Biochemist: Our starting design is an antibody Fv against a helix-turn-helix domain-containing protein from Streptosporangiaceae.

Target: MKPTNRSDRVRVRRHTCECKATIYELCAAGGLLFIRRTTRGKKLEIRETERLIAPRMEELWVRLLSGEVH

Starting design: VH: QVQLQQSGPRLVRPSQTLSLTCAISGDSANIKYDPWSWIRQSPSRGLEWLGRTYVRGRQRNDYAVSVKSRITVNPDTSRNQFTLQLNSVTPEDTALYYCARFFDLPGLGIGYFEYWGQGTLVTVSS VL: QSALTQPASVSGSPGQSITISCTGTSSDIGYYDDVSWYQQHPDKAPKVLLYEVSTRPSGVSSRFSGSKSGNTASLTISGLQAEDQADYHCSSRASKYTWVFGGGTKLTVL

This is the structural model for those sequences.
């Protein structure tokens, strides 16, 4: 997946440790939330989830954090 | 804290329909917005993913090619449960059947079968 | 005739490391980096050990690690313990909305 082409301003609300090669960000735009995954390696790879209402995406964020190696 | 409780007949005759129910309970457990799957296990084939239902606005179902012509998975949001129907069964459908909740980050292609039911051994024989 | 091929059995001694392979076609395992591993003790449902090739859920020992190269994923268990004796299954996303499993591997700790 690639970043959205929308003109909406994206705000990062929370993120995992930026010290790791893969970083997850809980982002807000246009009244919805999504998770953005950035992987640093030989090339920078950025992927995003679909955008969902806040209660749903916040639940997914919590479940992601319980599976995060950190 | 999510529990999946399976129910349904354990003996089914060939050519009949195998029907199982998976009831969902626990903290924040809801049939909506998560993918829910049926998976079966036999000594000869190991684990085999059969299909899923995913209710987000509208219902979306996806099935394994091997059973696609015979399977239906139905969510029941009012009872917080989902069902498996497998038509025209043969003895090869004898297996231990599991329901499972899939953790999915929609659009990222990341996930796993997070919670599993207790399993239901279904025997298909005369 | 599982979509993913695993060795039928592997064995090791306490304290040693073992590796279980999981191989399939490019469409069944090579395209997506969405491989999971499950541990199954007798008469119990499978329990996830790893997802996304190498990520451990909370509560899973760091003795379990994973990797993938091309069409082959690997589960490595280090510091083998008696409790690791179980069946191990790999799973992969085979399409946007479908999954496949391996045939399973019986691990014996001698």
């Amino acid at each position: 997946m690639k970043p959205t082409n929308r003109s909406d301003r994206v705000r990062v609300r929370r993120h995992t440790c930026e010290c790791k090669a893969t970083i997850y960000e809980l982002c807000a735009a246009g009244g919805l939330l999504f998770i953005r995954r950035t992987t640093r390696g030989k090339k920078l790879e950025i992927r995003e989830t679909e955008r969902l209402i806040a209660p749903r995406m916040e639940e997914l964020w919590v479940r992601l954090l319980s599976g995060e190696v950190h | 804290q999510v529990q999946l409780q399976q129910s349904g007949p354990r003996l089914v005759r060939p050519s009949q329909t195998l029907s199982l129910t998976c009831a969902i309970s626990g903290d924040s457990a809801n049939i909506k917005y998560d993918p829910w799957s049926w998976i079966r296990q036999s000594p000869s084939r190991g684990l085999e993913w059969l299909g899923r239902t995913y209710v987000r606005g509208r219902q979306r179902n996806d099935y394994a090619v091997s059973v696609k012509s015979r399977i239906t998975v139905n969510p029941d949001t009012s009872r917080n449960q989902f069902t498996l129907q497998l038509n025209s069964v043969t003895p090869e459908d004898t297996a231990l059947y599991y329901c499972a909740r899939f953790f999915d980050l929609p659009g990222l292609g990341i996930g796993y079968f997070e919670y599993w039911g207790q399993g239901t051994l279904v025997t298909v024989s005369s | 005739q599982s979509a993913l091929t695993q060795p039928a059995s592997v064995s090791g001694s306490p304290g040693q490391s073992i590796t279980i392979s999981c191989t399939g076609t490019s469409s069944d395992i090579g395209y997506y980096d969405d491989v999971s591993w499950y541990q199954q003790h007798p008469d119990k449902a499978p329990k996830v050990l790893l997802y996304e090739v190498s990520t451990r859920p909370s509560g899973v020992s760091s003795r379990f690690s994973g990797s993938k190269s091309g069409n082959t994923a690997s589960l490595t268990i280090s510091g083998l313990q008696a409790e690791d004796q179980a069946d191990y299954h790999c799973s992969s996303r085979a399409s946007k909305y479908t999954w496949v499993f391996g045939g399973g591997t019986k691990l014996t700790v001698l």

How does it sit?

Structural biologist: All structures and effects here come from computation, not experiment. I'll label antibody residues HC or LC, for heavy or light chain, numbered sequentially along each; unlabelled residues are the target's.

In CDR-H3, HC F103 rests against helical residues L60, R63 and L64, while HC L108 lies along R47, E48 and T49. Salt bridges join HC D34 to R56 and R63, HC E114 to R63, HC R56 to E50, and LC E52 to R37.

Biochemist: Is LC Y51R likely to reinforce the interaction?

Structural biologist: Yes, it's predicted to. This framework tyrosine only grazes L64, G67 and E68. Arginine hydrogen-bonds to the G67 backbone and forms a salt bridge with E68, so its reach and polar tip probably suit this loop. This mutant becomes the baseline, the best design so far, on which we build.

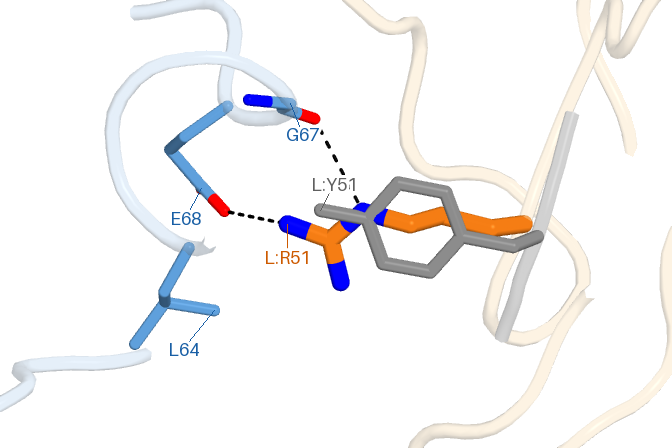
LC Y51R beside L64, G67 and E68, with the old side chain gray, the new one orange and target residues blue. In every panel, a dashed line is a polar contact in that particular model; the discussion ignores those that don't recur across predictions.

Biochemist: Is HC R56S with LC R51Y and LC P57A neutral for binding?

Structural biologist: No, it's predicted to be detrimental. HC S56 loses the E50 salt bridge, LC Y51 gives up the bonds to G67 and E68, and LC A57 lacks proline's packing against G67. Any of these could matter. We keep the baseline.

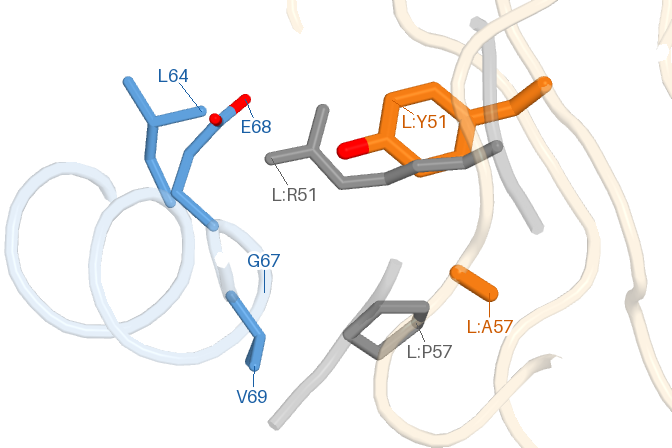
LC R51Y and LC P57A near L64, G67, E68 and V69.

Biochemist: Imagine the baseline with HC D34R, HC R101K and LC S58K. How would affinity compare?

Structural biologist: Much lower, in the prediction. HC D34 pairs with R56 and R63; arginine instead puts positive charge beside R56. HC K101 exchanges one like-charged neighbor, R63, for another, R56, and LC K58 loses serine's hydrogen bonds to S66. Both new HC residues pair with E59, apparently without compensating.

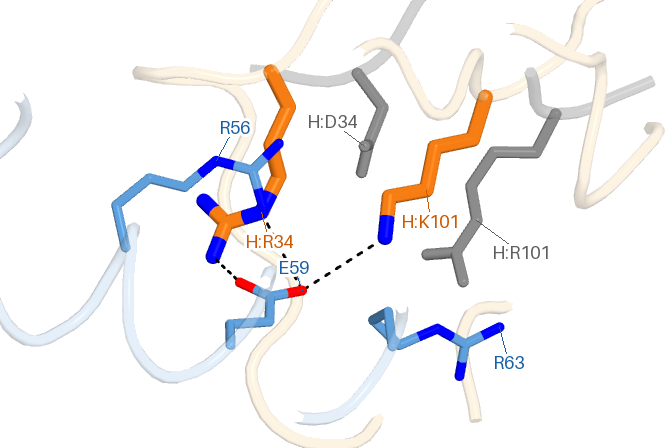
HC D34R and HC R101K with R56, E59 and R63.

Biochemist: Are HC F102E, HC G111H and LC D33E likely to strengthen the interaction?

Structural biologist: Yes, stronger binding is expected, and all three join the baseline. LC D33 pairs with R47, whereas the longer glutamate also reaches R37, despite nearby E45. HC E102 makes a backbone hydrogen bond to R63, which phenylalanine only brushed. HC position 111 has no lasting contact either way. The credit can't be divided.

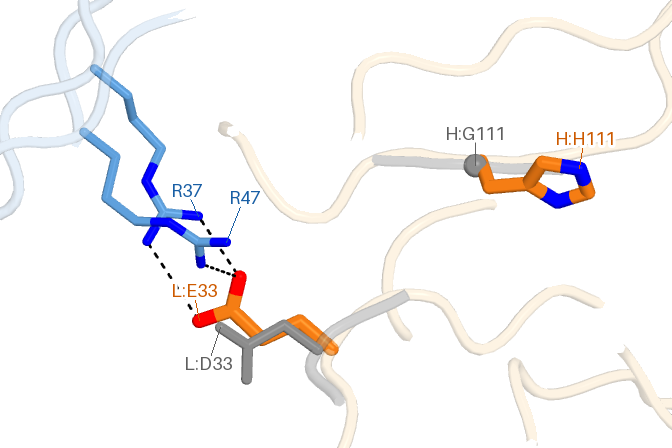
LC D33E and HC G111H, shown with R37 and R47.

Biochemist: Is combining HC Y33D, HC I110W and HC Y112N neutral?

Structural biologist: No, computed binding suffers badly. HC D33 keeps the backbone hydrogen bond to R56 but loses tyrosine's packing there. HC W110 retains contact with Y24 and adds L64, while HC N112 loses faint contacts around R63. Lost packing or tryptophan's bulk might be responsible.

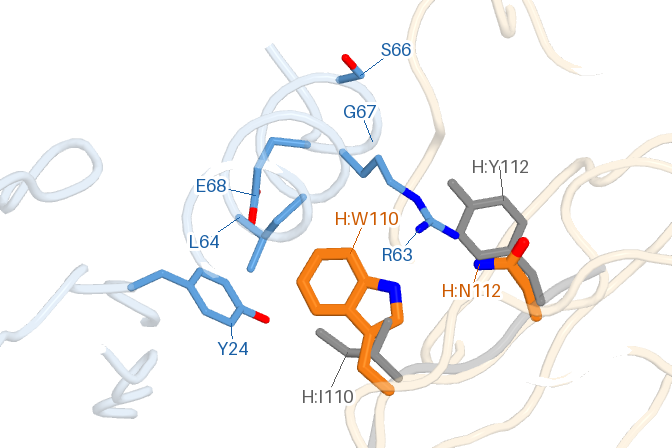
HC I110W and HC Y112N with Y24, R63, L64 and the S66–E68 stretch.

Biochemist: Suppose only HC K32E, HC R56E and LC P57L change. Where does affinity land?

Structural biologist: Above the baseline's, by prediction, so we adopt this mutant. Reversing the charge at HC position 56 switches its partner from E50 to R56, plausibly suiting that arginine-bearing helix. HC position 32 stays out of contact, and LC position 57 remains marginal. Nearby, LC T55 and LC R56 gain contacts with E68, though HC Y33 loses its backbone bond to R56.

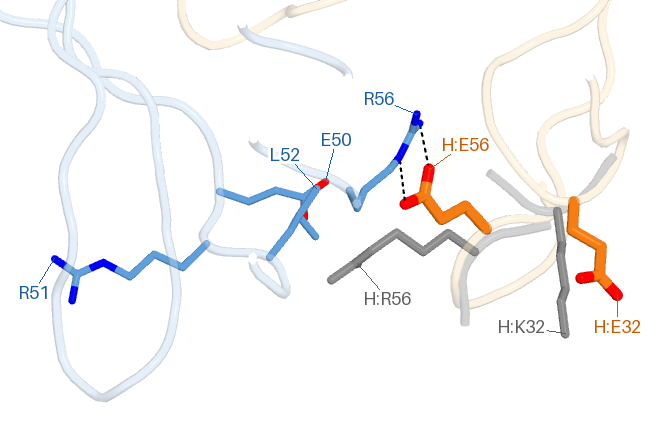
HC R56E and HC K32E with the target's E50, R51, L52 and R56.

Biochemist: Would LC R51L reinforce the interaction?

Structural biologist: No, it's expected to undermine it. In this baseline, LC R51 hydrogen-bonds to the L64 backbone. Leucine's side chain can't, and finds no stable contact. The LC E33 salt bridges also disappear, suggesting that arginine helps position the light chain. It stays.

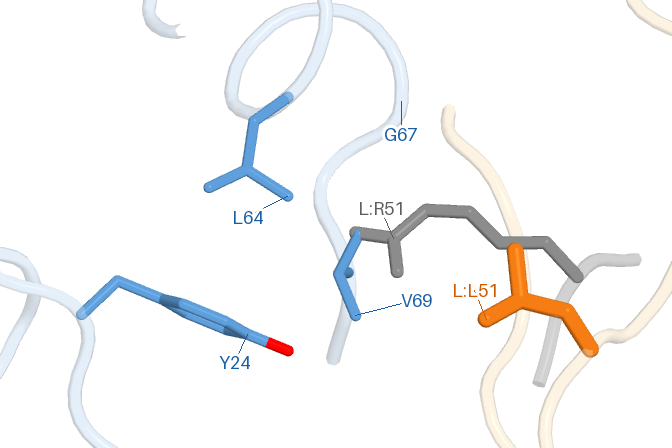
LC R51L among Y24, L64, G67 and V69.

Biochemist: Is HC F103L with LC R51Y a neutral change?

Structural biologist: No, it harms modelled binding. Leucine only skims L60, R63 and L64, where phenylalanine's larger ring nestles. LC Y51 bonds to E68 instead of the L64 backbone, and HC L108 and HC I110 lose their packing against Y24. Poorer filling is plausible, but tyrosine at LC position 51 is already disfavored alone.

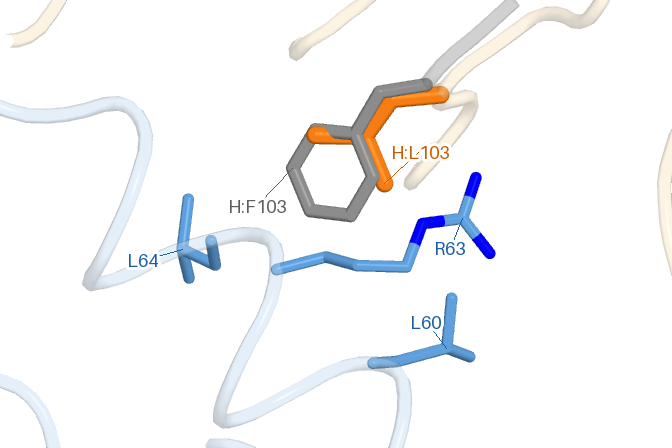
HC F103L against L60, R63 and L64.

Biochemist: Picture a mutant differing only by HC L108Y. How does its affinity compare?

Structural biologist: Predicted affinity is far lower. Leucine packs against Y24, I35, R47, E48 and T49. Tyrosine keeps the last three and hydrogen-bonds to R37, but loses Y24 and I35, while LC E33 loses both salt bridges. Despite gains elsewhere, including HC P106 against E50, I infer that this site prefers a compact hydrophobic side chain.

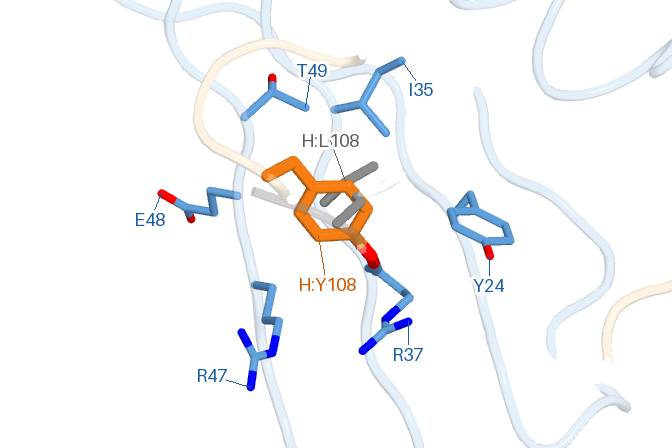
HC L108Y with Y24, I35, R37, R47, E48 and T49.

Biochemist: Are HC L105Q and HC Y112T likely to tighten binding?

Structural biologist: No, they're predicted to weaken it greatly, and the antibody takes a different pose. HC L105 sits against T49 and L60, whereas glutamine meets R36. HC T112 loses tyrosine's light touch on R63 and S66. Removing a hydrophobic anchor may cause the shift, but neither mutation is isolated.

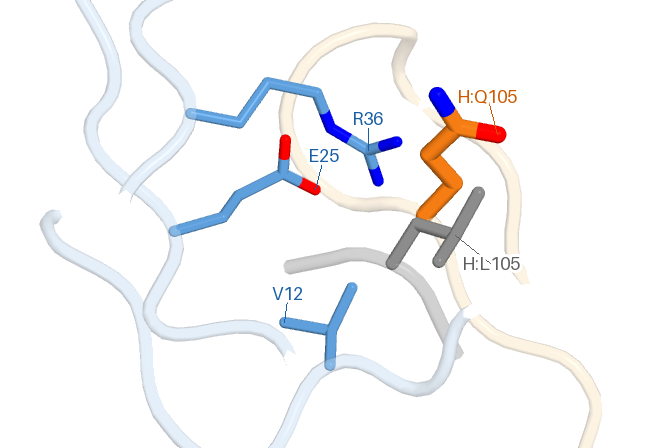
HC L105Q near V12, E25 and R36, with the old binder overlaid on the new pose.

Biochemist: Are HC Y54S and HC Y112E neutral together?

Structural biologist: No, they're computed to be beneficial, and both enter the baseline. HC Y54 only grazes R56, and HC Y112 grazes R63 and S66; neither replacement holds a contact. LC L57 gains packing against S66, while HC E56 loses packing against R56 but keeps its salt bridge. These contacts don't really explain the gain.

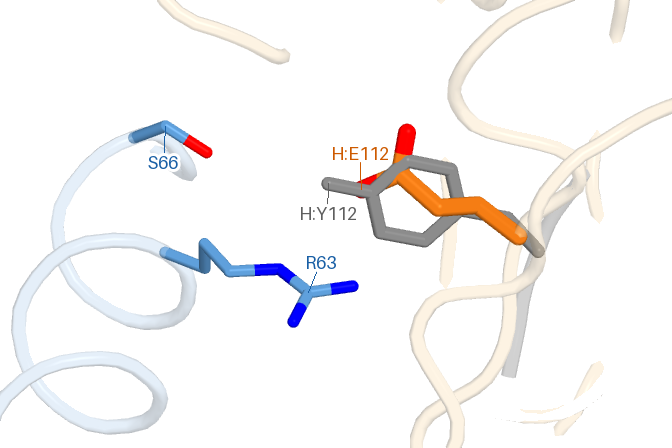
HC Y112E near R63 and S66.

Biochemist: Imagine adding HC Y33F, HC E56N and HC E114D. What happens to affinity?

Structural biologist: It's expected to fall below the baseline's. HC F33 still lies against R56 and adds a backbone hydrogen bond, and HC D114 preserves the R63 salt bridge. Neutral HC N56, however, loses the bridge to R56, making it my main suspect. LC L57 also slips off S66.

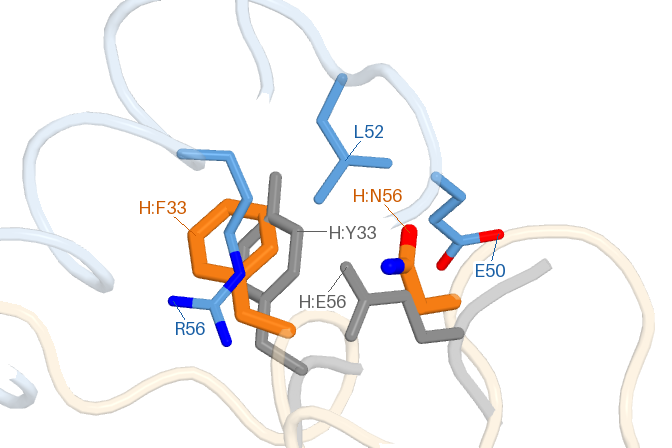
HC Y33F and HC E56N with E50, L52 and R56.

Biochemist: Would HC E56N and HC E114D reinforce the interaction alongside LC E33D?

Structural biologist: No, the prediction is weaker binding. HC D114 again holds R63, but HC N56 and HC D34 both lack bridges to R56. The shorter LC D33 keeps R47 and loses R37, although LC E52 picks it up. Reduced pairing with the target's arginines is a reasonable explanation.

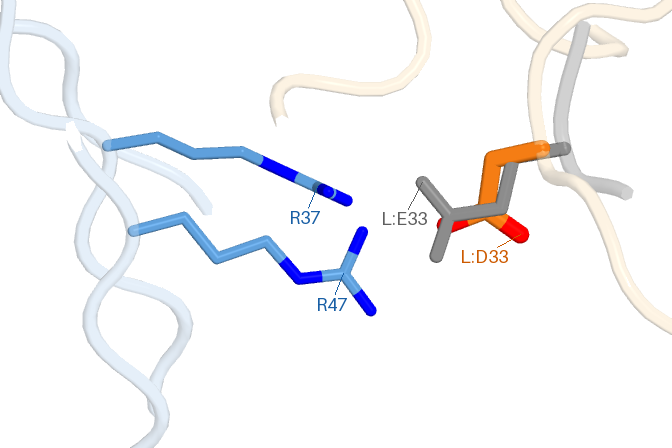
LC E33D beside R37 and R47.

Biochemist: Is HC E56R with HC E102F neutral for binding?

Structural biologist: No, it's strongly detrimental in the prediction. HC R56 regains E50 and leans on L52 and L60, but the target's R56 loses its bridges to HC positions 56 and 34. HC F102 drops the backbone bond to R63, and LC E33 loses R47. That supports keeping both glutamates, without separating their contributions.

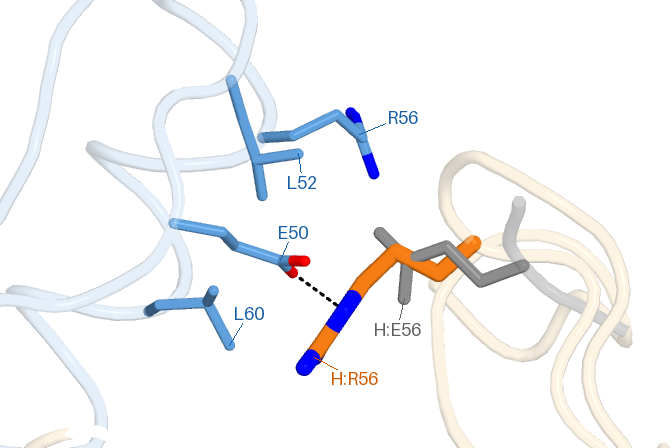
HC E56R with E50, L52, R56 and L60.

Biochemist: With LC T55N alone, how would affinity compare?

Structural biologist: Predicted affinity is roughly unchanged. Threonine rests against G67; asparagine adds packing against E68 and a hydrogen bond to its backbone. Perhaps that bond merely replaces one to water. The baseline keeps threonine.

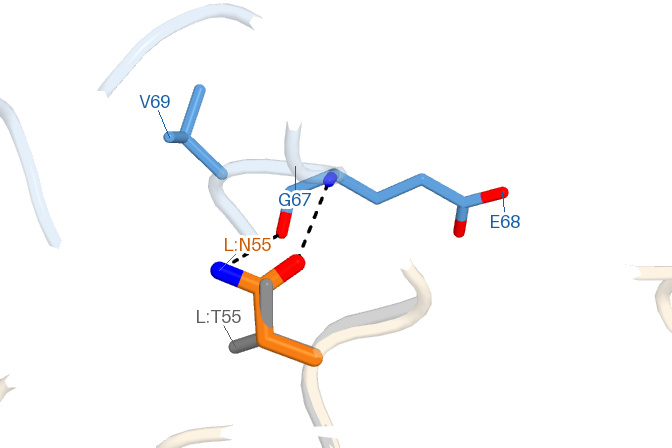
LC T55N beside G67, E68 and V69.

Biochemist: Which design comes out best overall?

Structural biologist: The one with HC K32E, HC Y54S, HC R56E, HC F102E, HC G111H and HC Y112E, plus LC D33E, LC Y51R and LC P57L. It's predicted to bind far better than the start, with a confidently modelled interface.

Final design: VH: QVQLQQSGPRLVRPSQTLSLTCAISGDSANIEYDPWSWIRQSPSRGLEWLGRTSVEGRQRNDYAVSVKSRITVNPDTSRNQFTLQLNSVTPEDTALYYCAREFDLPGLGIHEFEYWGQGTLVTVSS VL: QSALTQPASVSGSPGQSITISCTGTSSDIGYYEDVSWYQQHPDKAPKVLLREVSTRLSGVSSRFSGSKSGNTASLTISGLQAEDQADYHCSSRASKYTWVFGGGTKLTVL

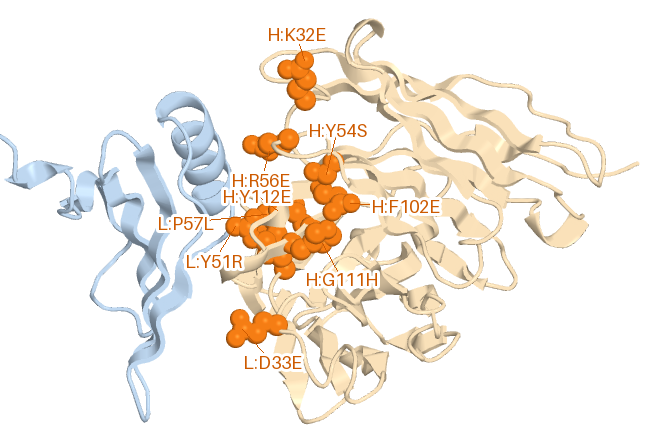
The final complex, with the target pale blue, the binder pale orange and side chains that differ from the start as orange spheres.

Biochemist: So what does this target want from a binder?

Structural biologist: The predictions favor a hydrophobic CDR-H3 center flanked by acidic side chains. HC L108 and HC I110 cover Y24, with the leucine also reaching I35, while HC F103 and HC L105 cover L60. Around them, HC D34, HC E56 and HC E114 pair with the helix's R56 and R63, HC E102 adds a backbone bond, and LC E33 spans R37 and R47. LC position 51 favors arginine, which reaches the target's backbone, while LC R56 and LC S58 make backbone bonds to E68 and S66.

The clearest things to avoid, from single mutations, are tyrosine at HC position 108 and leucine or tyrosine at LC position 51. Combined mutants also argue, less directly, against positive charge at HC positions 34 and 56, a smaller side chain at HC position 103, and a polar one at HC position 105.